User: The target is a transposase IS110-like N-terminal domain-containing protein from Sphaerochaeta halotolerans, and the binder is an antibody Fv.

Target: MGNKQREEKIEQLSVGVDLHKSNFTVCVMREDGELLQEEMYRTTDQGYCSFVQRMHGWEEELGCSVALAVETTGNARFFKNWMEGEGFPVVVVNTNKSKVISQSTKKNDRGNA

Starting Fv: VH: QVQLQESGAELVRPGASVKLSCKASGYTFTFGAMNWVKQRPGQGLEWIGNIFPGDGNANYNQKFKDKATLTVDKSSNTAYIQLSSPTSEDSAVYYCTRVVRGGEYWGQGTTLTVSA VL: DIQLTQSPALMSASPGEKVTMTCSASSSVPAVYWYQQKPRSSPKPWIYLTSNLASGVPARFSGSGSGTSYSLTISSMEAEDAATYYCQQRLDLPLTFGGGTKLELK

Where is the site?

Advisor: It covers a helical stretch from D45 to E60, the following turn through S65, and a second helix from F78 to E86 that leads into the G87–P89 loop. Glutamates are plentiful, alongside aromatic side chains such as F78, W82 and F88. Binder residues carry H: or L: for the heavy or light chain, each numbered sequentially, and unprefixed residues belong to the target. All structures and binding outcomes here are computed, and none is measured.

User: What does H:F31→Y + L:R90→Y do?

Advisor: Predicted affinity falls far below that of the starting design, which remains the running best. H:F31 in CDR-H1 lies against E11 and S65, while L:R90 in CDR-L3 forms a salt bridge with E86. The mutant cannot be placed reliably, so its contacts are unknown. Tyrosine lacks the charge for that bridge, but this pair cannot separate the two mutations.

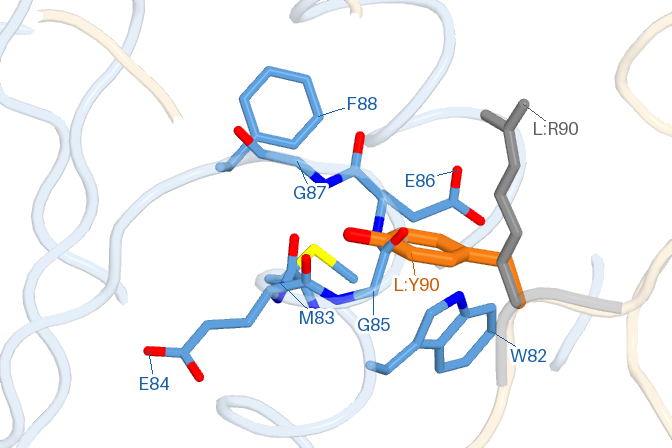
L:R90→Y laid onto the earlier pose near target W82–F88, with the old side chain gray, the new one orange and target residues blue. Dashes in these pictures mark polar contacts in a single prediction; a bond that most other predictions lack is treated as absent in the text.

User: And H:V100→L, in CDR-H3?

Advisor: Predicted binding is improved, and this becomes the running best. The valine makes no consistent contact with the target, whereas the longer leucine just reaches E59. So faint a contact does not really explain the gain.

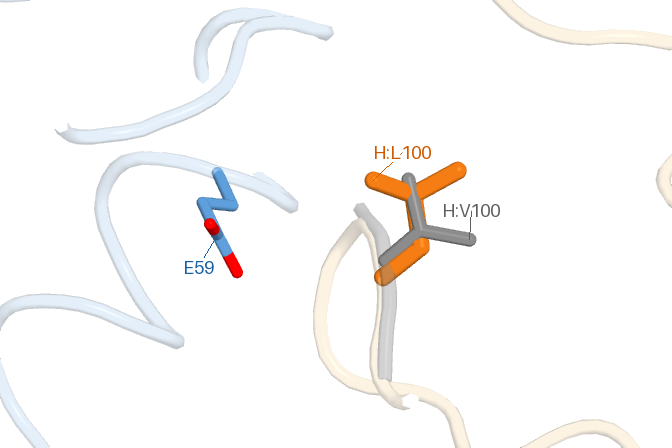
H:V100→L beside target E59.

User: What about L:R90→Y alone?

Advisor: The modelled interaction gets much weaker than in the running best, so the arginine stays. It rests against G85 and E86 and pairs with the E86 carboxylate, while the tyrosine mutant has no dependable placement. This mutation suffices for a large loss, probably because a rigid, neutral ring cannot replace a flexible, positive side chain there.

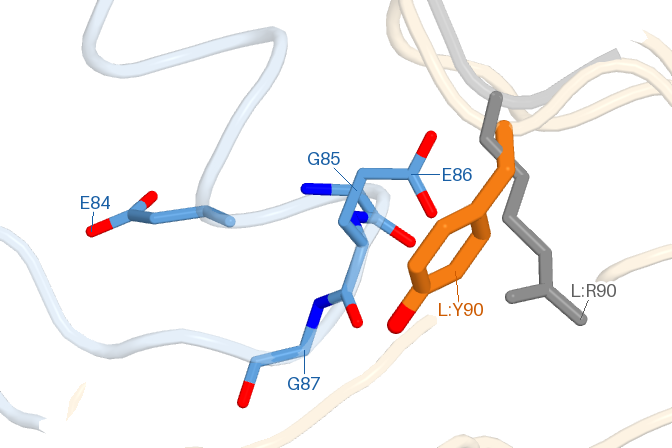
L:R90→Y laid onto the earlier pose beside target E84–G87.

User: How does H:A33→P + L:S28→P + L:R90→I fare?

Advisor: Predicted affinity is far lower, and the mutant is dropped. H:A33 in CDR-H1 grazes G87, and L:S28 in CDR-L1 grazes D45; the new arrangement is too uncertain to read. Isoleucine cannot form the E86 salt bridge, and prolines restrict the loop backbones, so any of these mutations could contribute.

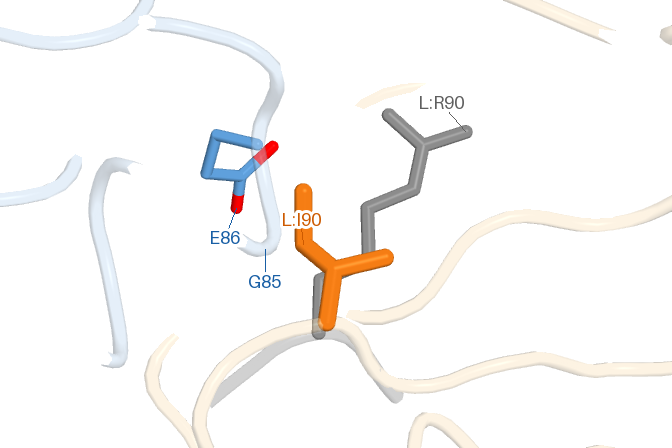
L:R90→I laid onto the earlier pose beside target G85 and E86.

User: What happens with L:P30→L + L:L91→F?

Advisor: Predicted binding is greatly reduced, and neither is kept. In CDR-L1, leucine retains the proline's contacts with D45 and W82 and adds Y48. In CDR-L3, L:L91 sits against F78 and W82, but phenylalanine meets only F78. This aromatic patch may suit the smaller originals better, though the loss cannot be assigned to either mutation.

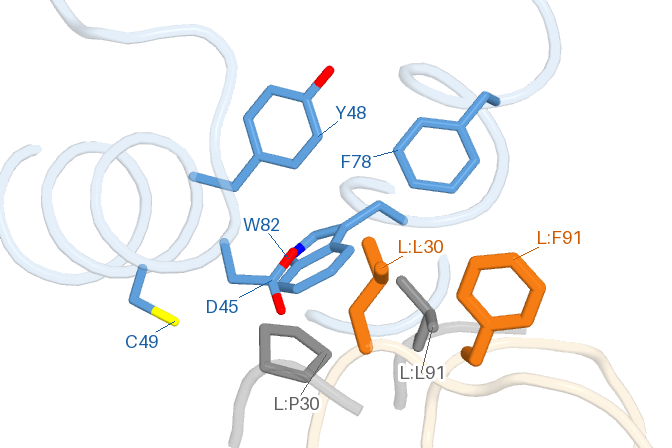
L:P30→L + L:L91→F among target D45, Y48, C49, F78 and W82.

User: And H:F31→V + H:N59→Y?

Advisor: Predicted affinity drops steeply, leaving the running best in place. There, H:F31 leans on C64 and S65, and H:N59 in CDR-H2 hydrogen-bonds to E84. The mutant's position is unresolved. A bulky tyrosine may not reproduce the short asparagine's bond, but the valine's share is unknown.

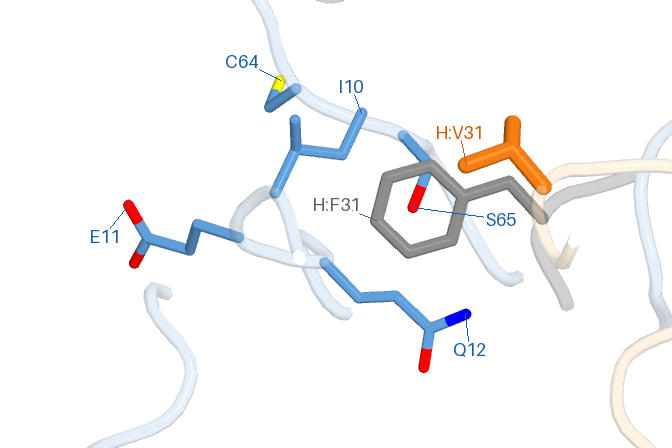
H:F31→V near target I10–Q12, C64 and S65.

User: What comes of L:L49→D + L:R90→Q + L:L91→Y?

Advisor: The modelled interaction is far weaker, and all are discarded. L:L49 in CDR-L2 normally covers C49, V52 and Q53, a poor setting for a carboxylate. Glutamine removes the charge facing E86, and tyrosine puts a larger, more polar group by F78 and W82. These are only candidate reasons, since no trustworthy complex emerges.

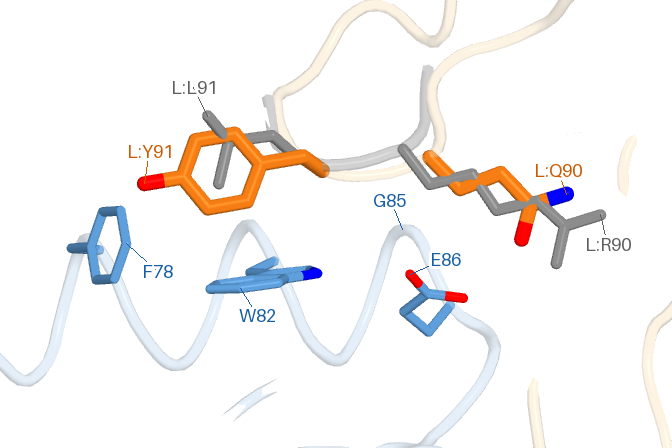
L:L91→Y + L:R90→Q laid onto the earlier pose near target F78, W82, G85 and E86.

User: What does L:Y33→N do in CDR-L1?

Advisor: Predicted affinity is lower, so the tyrosine stays. It lies against E86 and hydrogen-bonds to it, whereas asparagine has no lasting contact with the target. A new hydrogen bond from L:Y48 to target H56 does not make up the difference. Asparagine can donate hydrogen bonds too, but seems too short to reach E86.

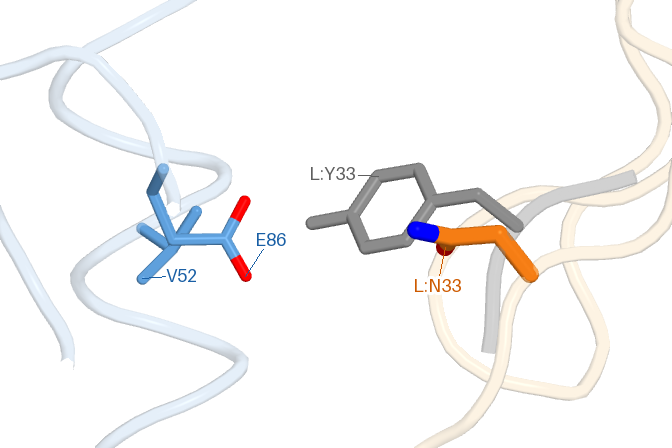
L:Y33→N with target V52 and E86.

User: How about H:F52→H + L:Y33→W?

Advisor: Predicted binding is sharply reduced, and the running best stands. H:F52 in CDR-H2 nestles against E84, G87, F88 and P89. Histidine is smaller and more polar, while tryptophan at L:33 adds bulk and lacks the hydroxyl for E86. With no credible model of the complex, either could be responsible.

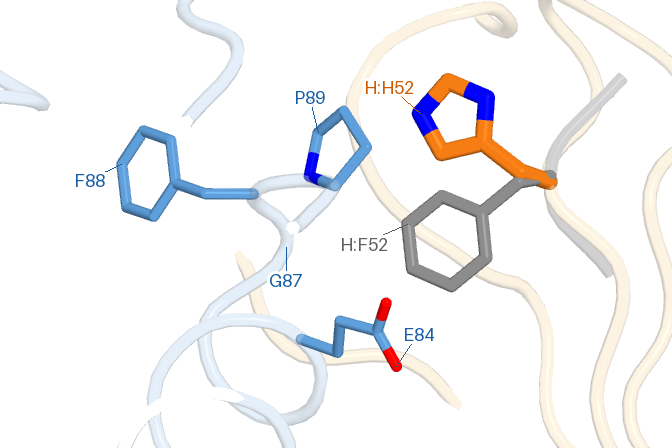
H:F52→H beside target E84, G87, F88 and P89.

User: And H:F31→D + H:R101→N?

Advisor: Here predicted affinity is much lower, and the pair is set aside. The original phenylalanine meets C64 and S65, and H:R101 in CDR-H3 runs along E59. The mutant's contacts cannot be established. Adding a negative charge and removing a positive one plausibly works against such an acidic surface.

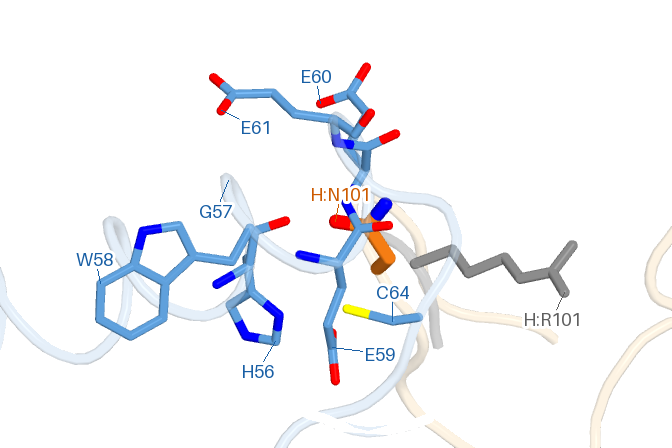
H:R101→N laid onto the earlier pose near target H56–E61 and C64.

User: What about L:Y33→F + L:Y48→R?

Advisor: The modelled interaction weakens greatly, so both tyrosines remain. Phenylalanine cannot make the hydrogen bond to E86. L:Y48, a framework residue, only brushes Q53, though replacing it might disturb the neighbouring loops. The mutant settles into no clear position, and the cause stays open.

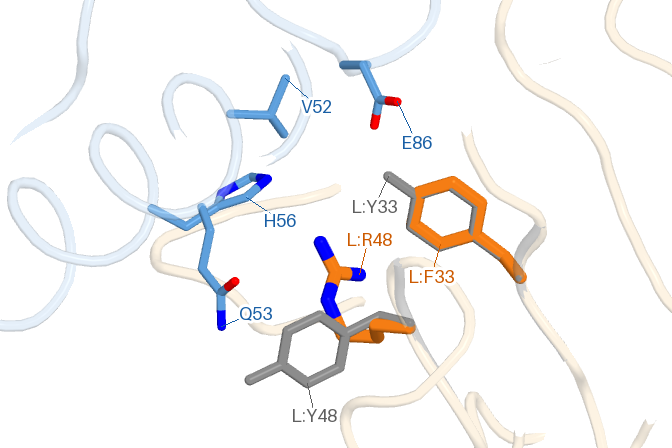
L:Y33→F + L:Y48→R laid onto the earlier pose near target V52, Q53, H56 and E86.

User: What does H:Y27→W + H:F31→G + H:G32→N do in CDR-H1?

Advisor: Predicted affinity rises, making this the running best. Tryptophan reaches I10, where the tyrosine had no regular contact. Glycine trades the phenylalanine's packing with C64 and S65 for light touches on S65 and P89. Asparagine hydrogen-bonds to E59, whereas the old glycine merely skimmed G87.

The Fv also sits differently, with H:T30 against S65 and a backbone-to-backbone hydrogen bond between H:A33 and G87. Removing the ring may let the loop settle closer, but the credit belongs to the set. It also shows that H:F31 is dispensable in this context.

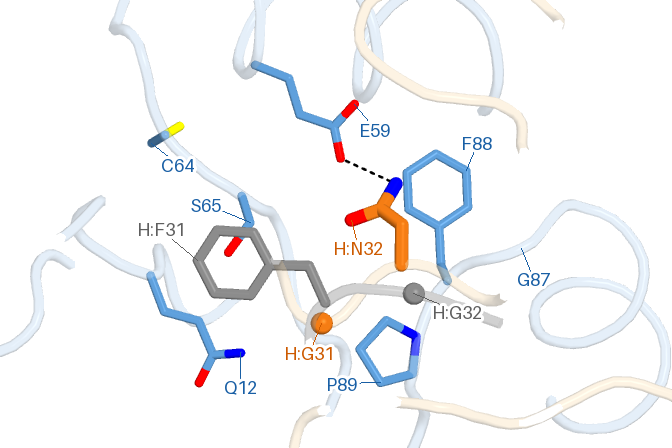
H:F31→G + H:G32→N near target Q12, E59, C64, S65 and G87–P89.

User: How does H:N32→G + H:A33→I + H:R101→N compare?

Advisor: Predicted binding is reduced, and the running best is retained. Glycine gives up the E59 hydrogen bond. Isoleucine contacts E84, G87 and F88 but loses the alanine's backbone bond to G87. The arginine's hydrogen bonds to E59 and the G63 backbone give way to glancing asparagine contacts.

As the Fv moves, H:W27 meets G63 and the H:G102 backbone bonds to E59, but the H:T30–S65 and H:F52–G87 contacts go, as does a bond from H:N50 to the E84 backbone. The new contacts apparently cannot offset these losses.

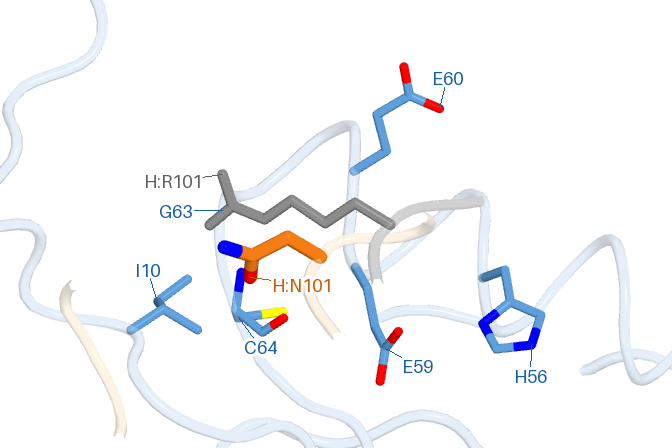
H:R101→N near target I10, H56, E59, E60, G63 and C64.

User: And H:F52→Y + L:Y33→R?

Advisor: Predicted binding is essentially unchanged, so the pair is not carried forward. Tyrosine keeps the packing with F88 and P89 and hydrogen-bonds to the F88 backbone, but lets go of E84 and G87. Arginine replaces the hydrogen bond to E86 with a salt bridge. Elsewhere H:N32 gains G87, while H:T30 leaves S65 and H:N50 and H:N59 lose their bonds to E84. Gains and losses may cancel. Together with the asparagine result, this suggests that L:33 needs a donor long enough to reach E86.

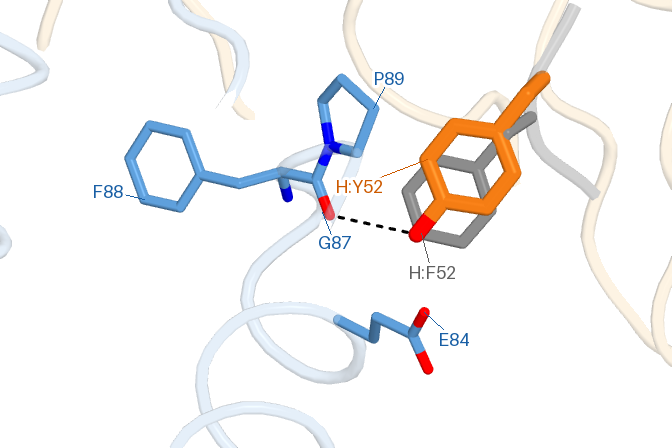
H:F52→Y beside target E84, G87, F88 and P89.

User: What happens with L:L49→T?

Advisor: Predicted affinity falls, and the leucine is kept. Both side chains contact C49 and Q53, but in the mutant L:Y33 no longer rests against E86. The smaller, more polar threonine may fill this spot less well and loosen the nearby fit.

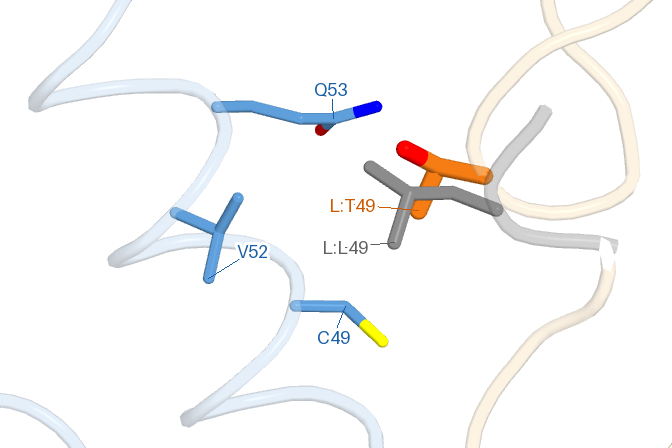
L:L49→T beside target C49, V52 and Q53.

User: What about L:N52→Y + L:L93→K?

Advisor: The modelled interaction gets stronger, and this becomes the running best. In CDR-L2, asparagine hardly reaches Q53, whereas tyrosine lies against it and hydrogen-bonds to it. In CDR-L3, a leucine that grazes N81 and G85 becomes a lysine forming a salt bridge with E84.

The Fv repositions, bringing H:W27 against E59 and G63 and giving the H:G102 backbone a hydrogen bond to H56. H:T30 leaves S65, and H:N50 and H:N59 release E84. Both new side chains suit their polar partners, but neither is tested alone.

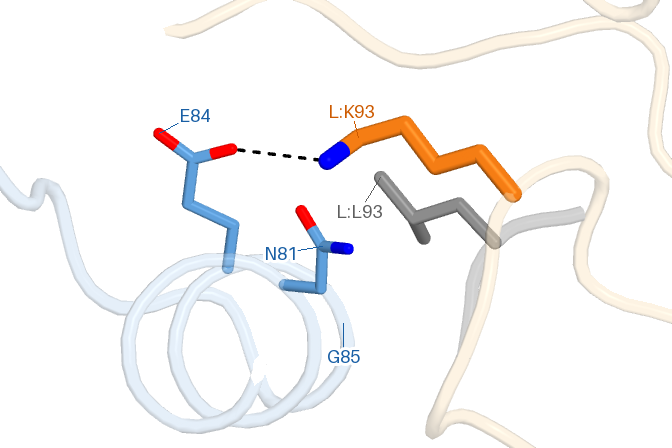
L:L93→K near target N81, E84 and G85.

User: Which design is best overall?

Advisor: The one carrying H:Y27→W + H:F31→G + H:G32→N + H:V100→L + L:N52→Y + L:L93→K. Its predicted affinity is far higher than the starting design's, and its interface is modelled with confidence.

Final Fv: VH: QVQLQESGAELVRPGASVKLSCKASGWTFTGNAMNWVKQRPGQGLEWIGNIFPGDGNANYNQKFKDKATLTVDKSSNTAYIQLSSPTSEDSAVYYCTRVLRGGEYWGQGTTLTVSA VL: DIQLTQSPALMSASPGEKVTMTCSASSSVPAVYWYQQKPRSSPKPWIYLTSYLASGVPARFSGSGSGTSYSLTISSMEAEDAATYYCQQRLDKPLTFGGGTKLELK

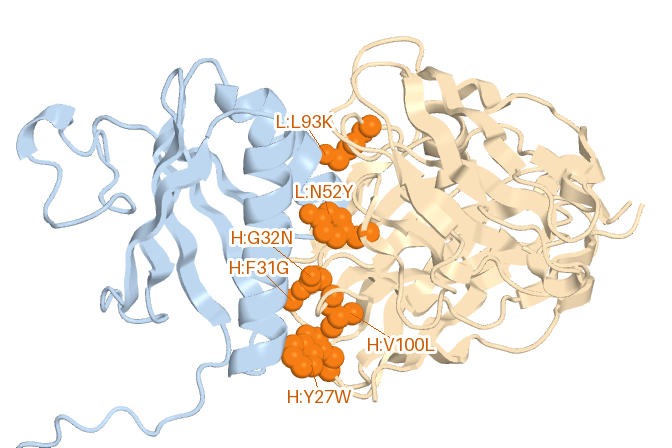
The whole final complex, with the target pale blue, the binder pale orange and side chains that differ from the start as orange spheres.

User: What does this target want from a binder?

Advisor: The predictions favor positive charges and hydrogen-bond donors facing its glutamates. E86 takes arginine at L:90 and a long donor at L:33, tyrosine in the final design. L:K93 pairs with E84, H:R101 with E60, and H:N32 bonds to E59. L:Y52 and L:D92 add hydrogen bonds to Q53 and N81.

Around these, they favor fitted nonpolar side chains: L:P30 and L:L91 at F78 and W82, L:L49 at C49, V52 and Q53, L:L95 at G85, H:W27 near G63, and an aromatic ring at H:52 against F88 and P89. Small residues at H:31 and H:33 accompany the backbone bond to G87, and leucine is preferred at H:100.

Single mutations argue most clearly against tyrosine in place of L:R90 and against shortening L:Y33 or L:L49. Combined mutants suggest, less firmly, avoiding other neutral residues at L:90, added acidic residues, the loss of H:R101, and extra bulk against F78 and W82.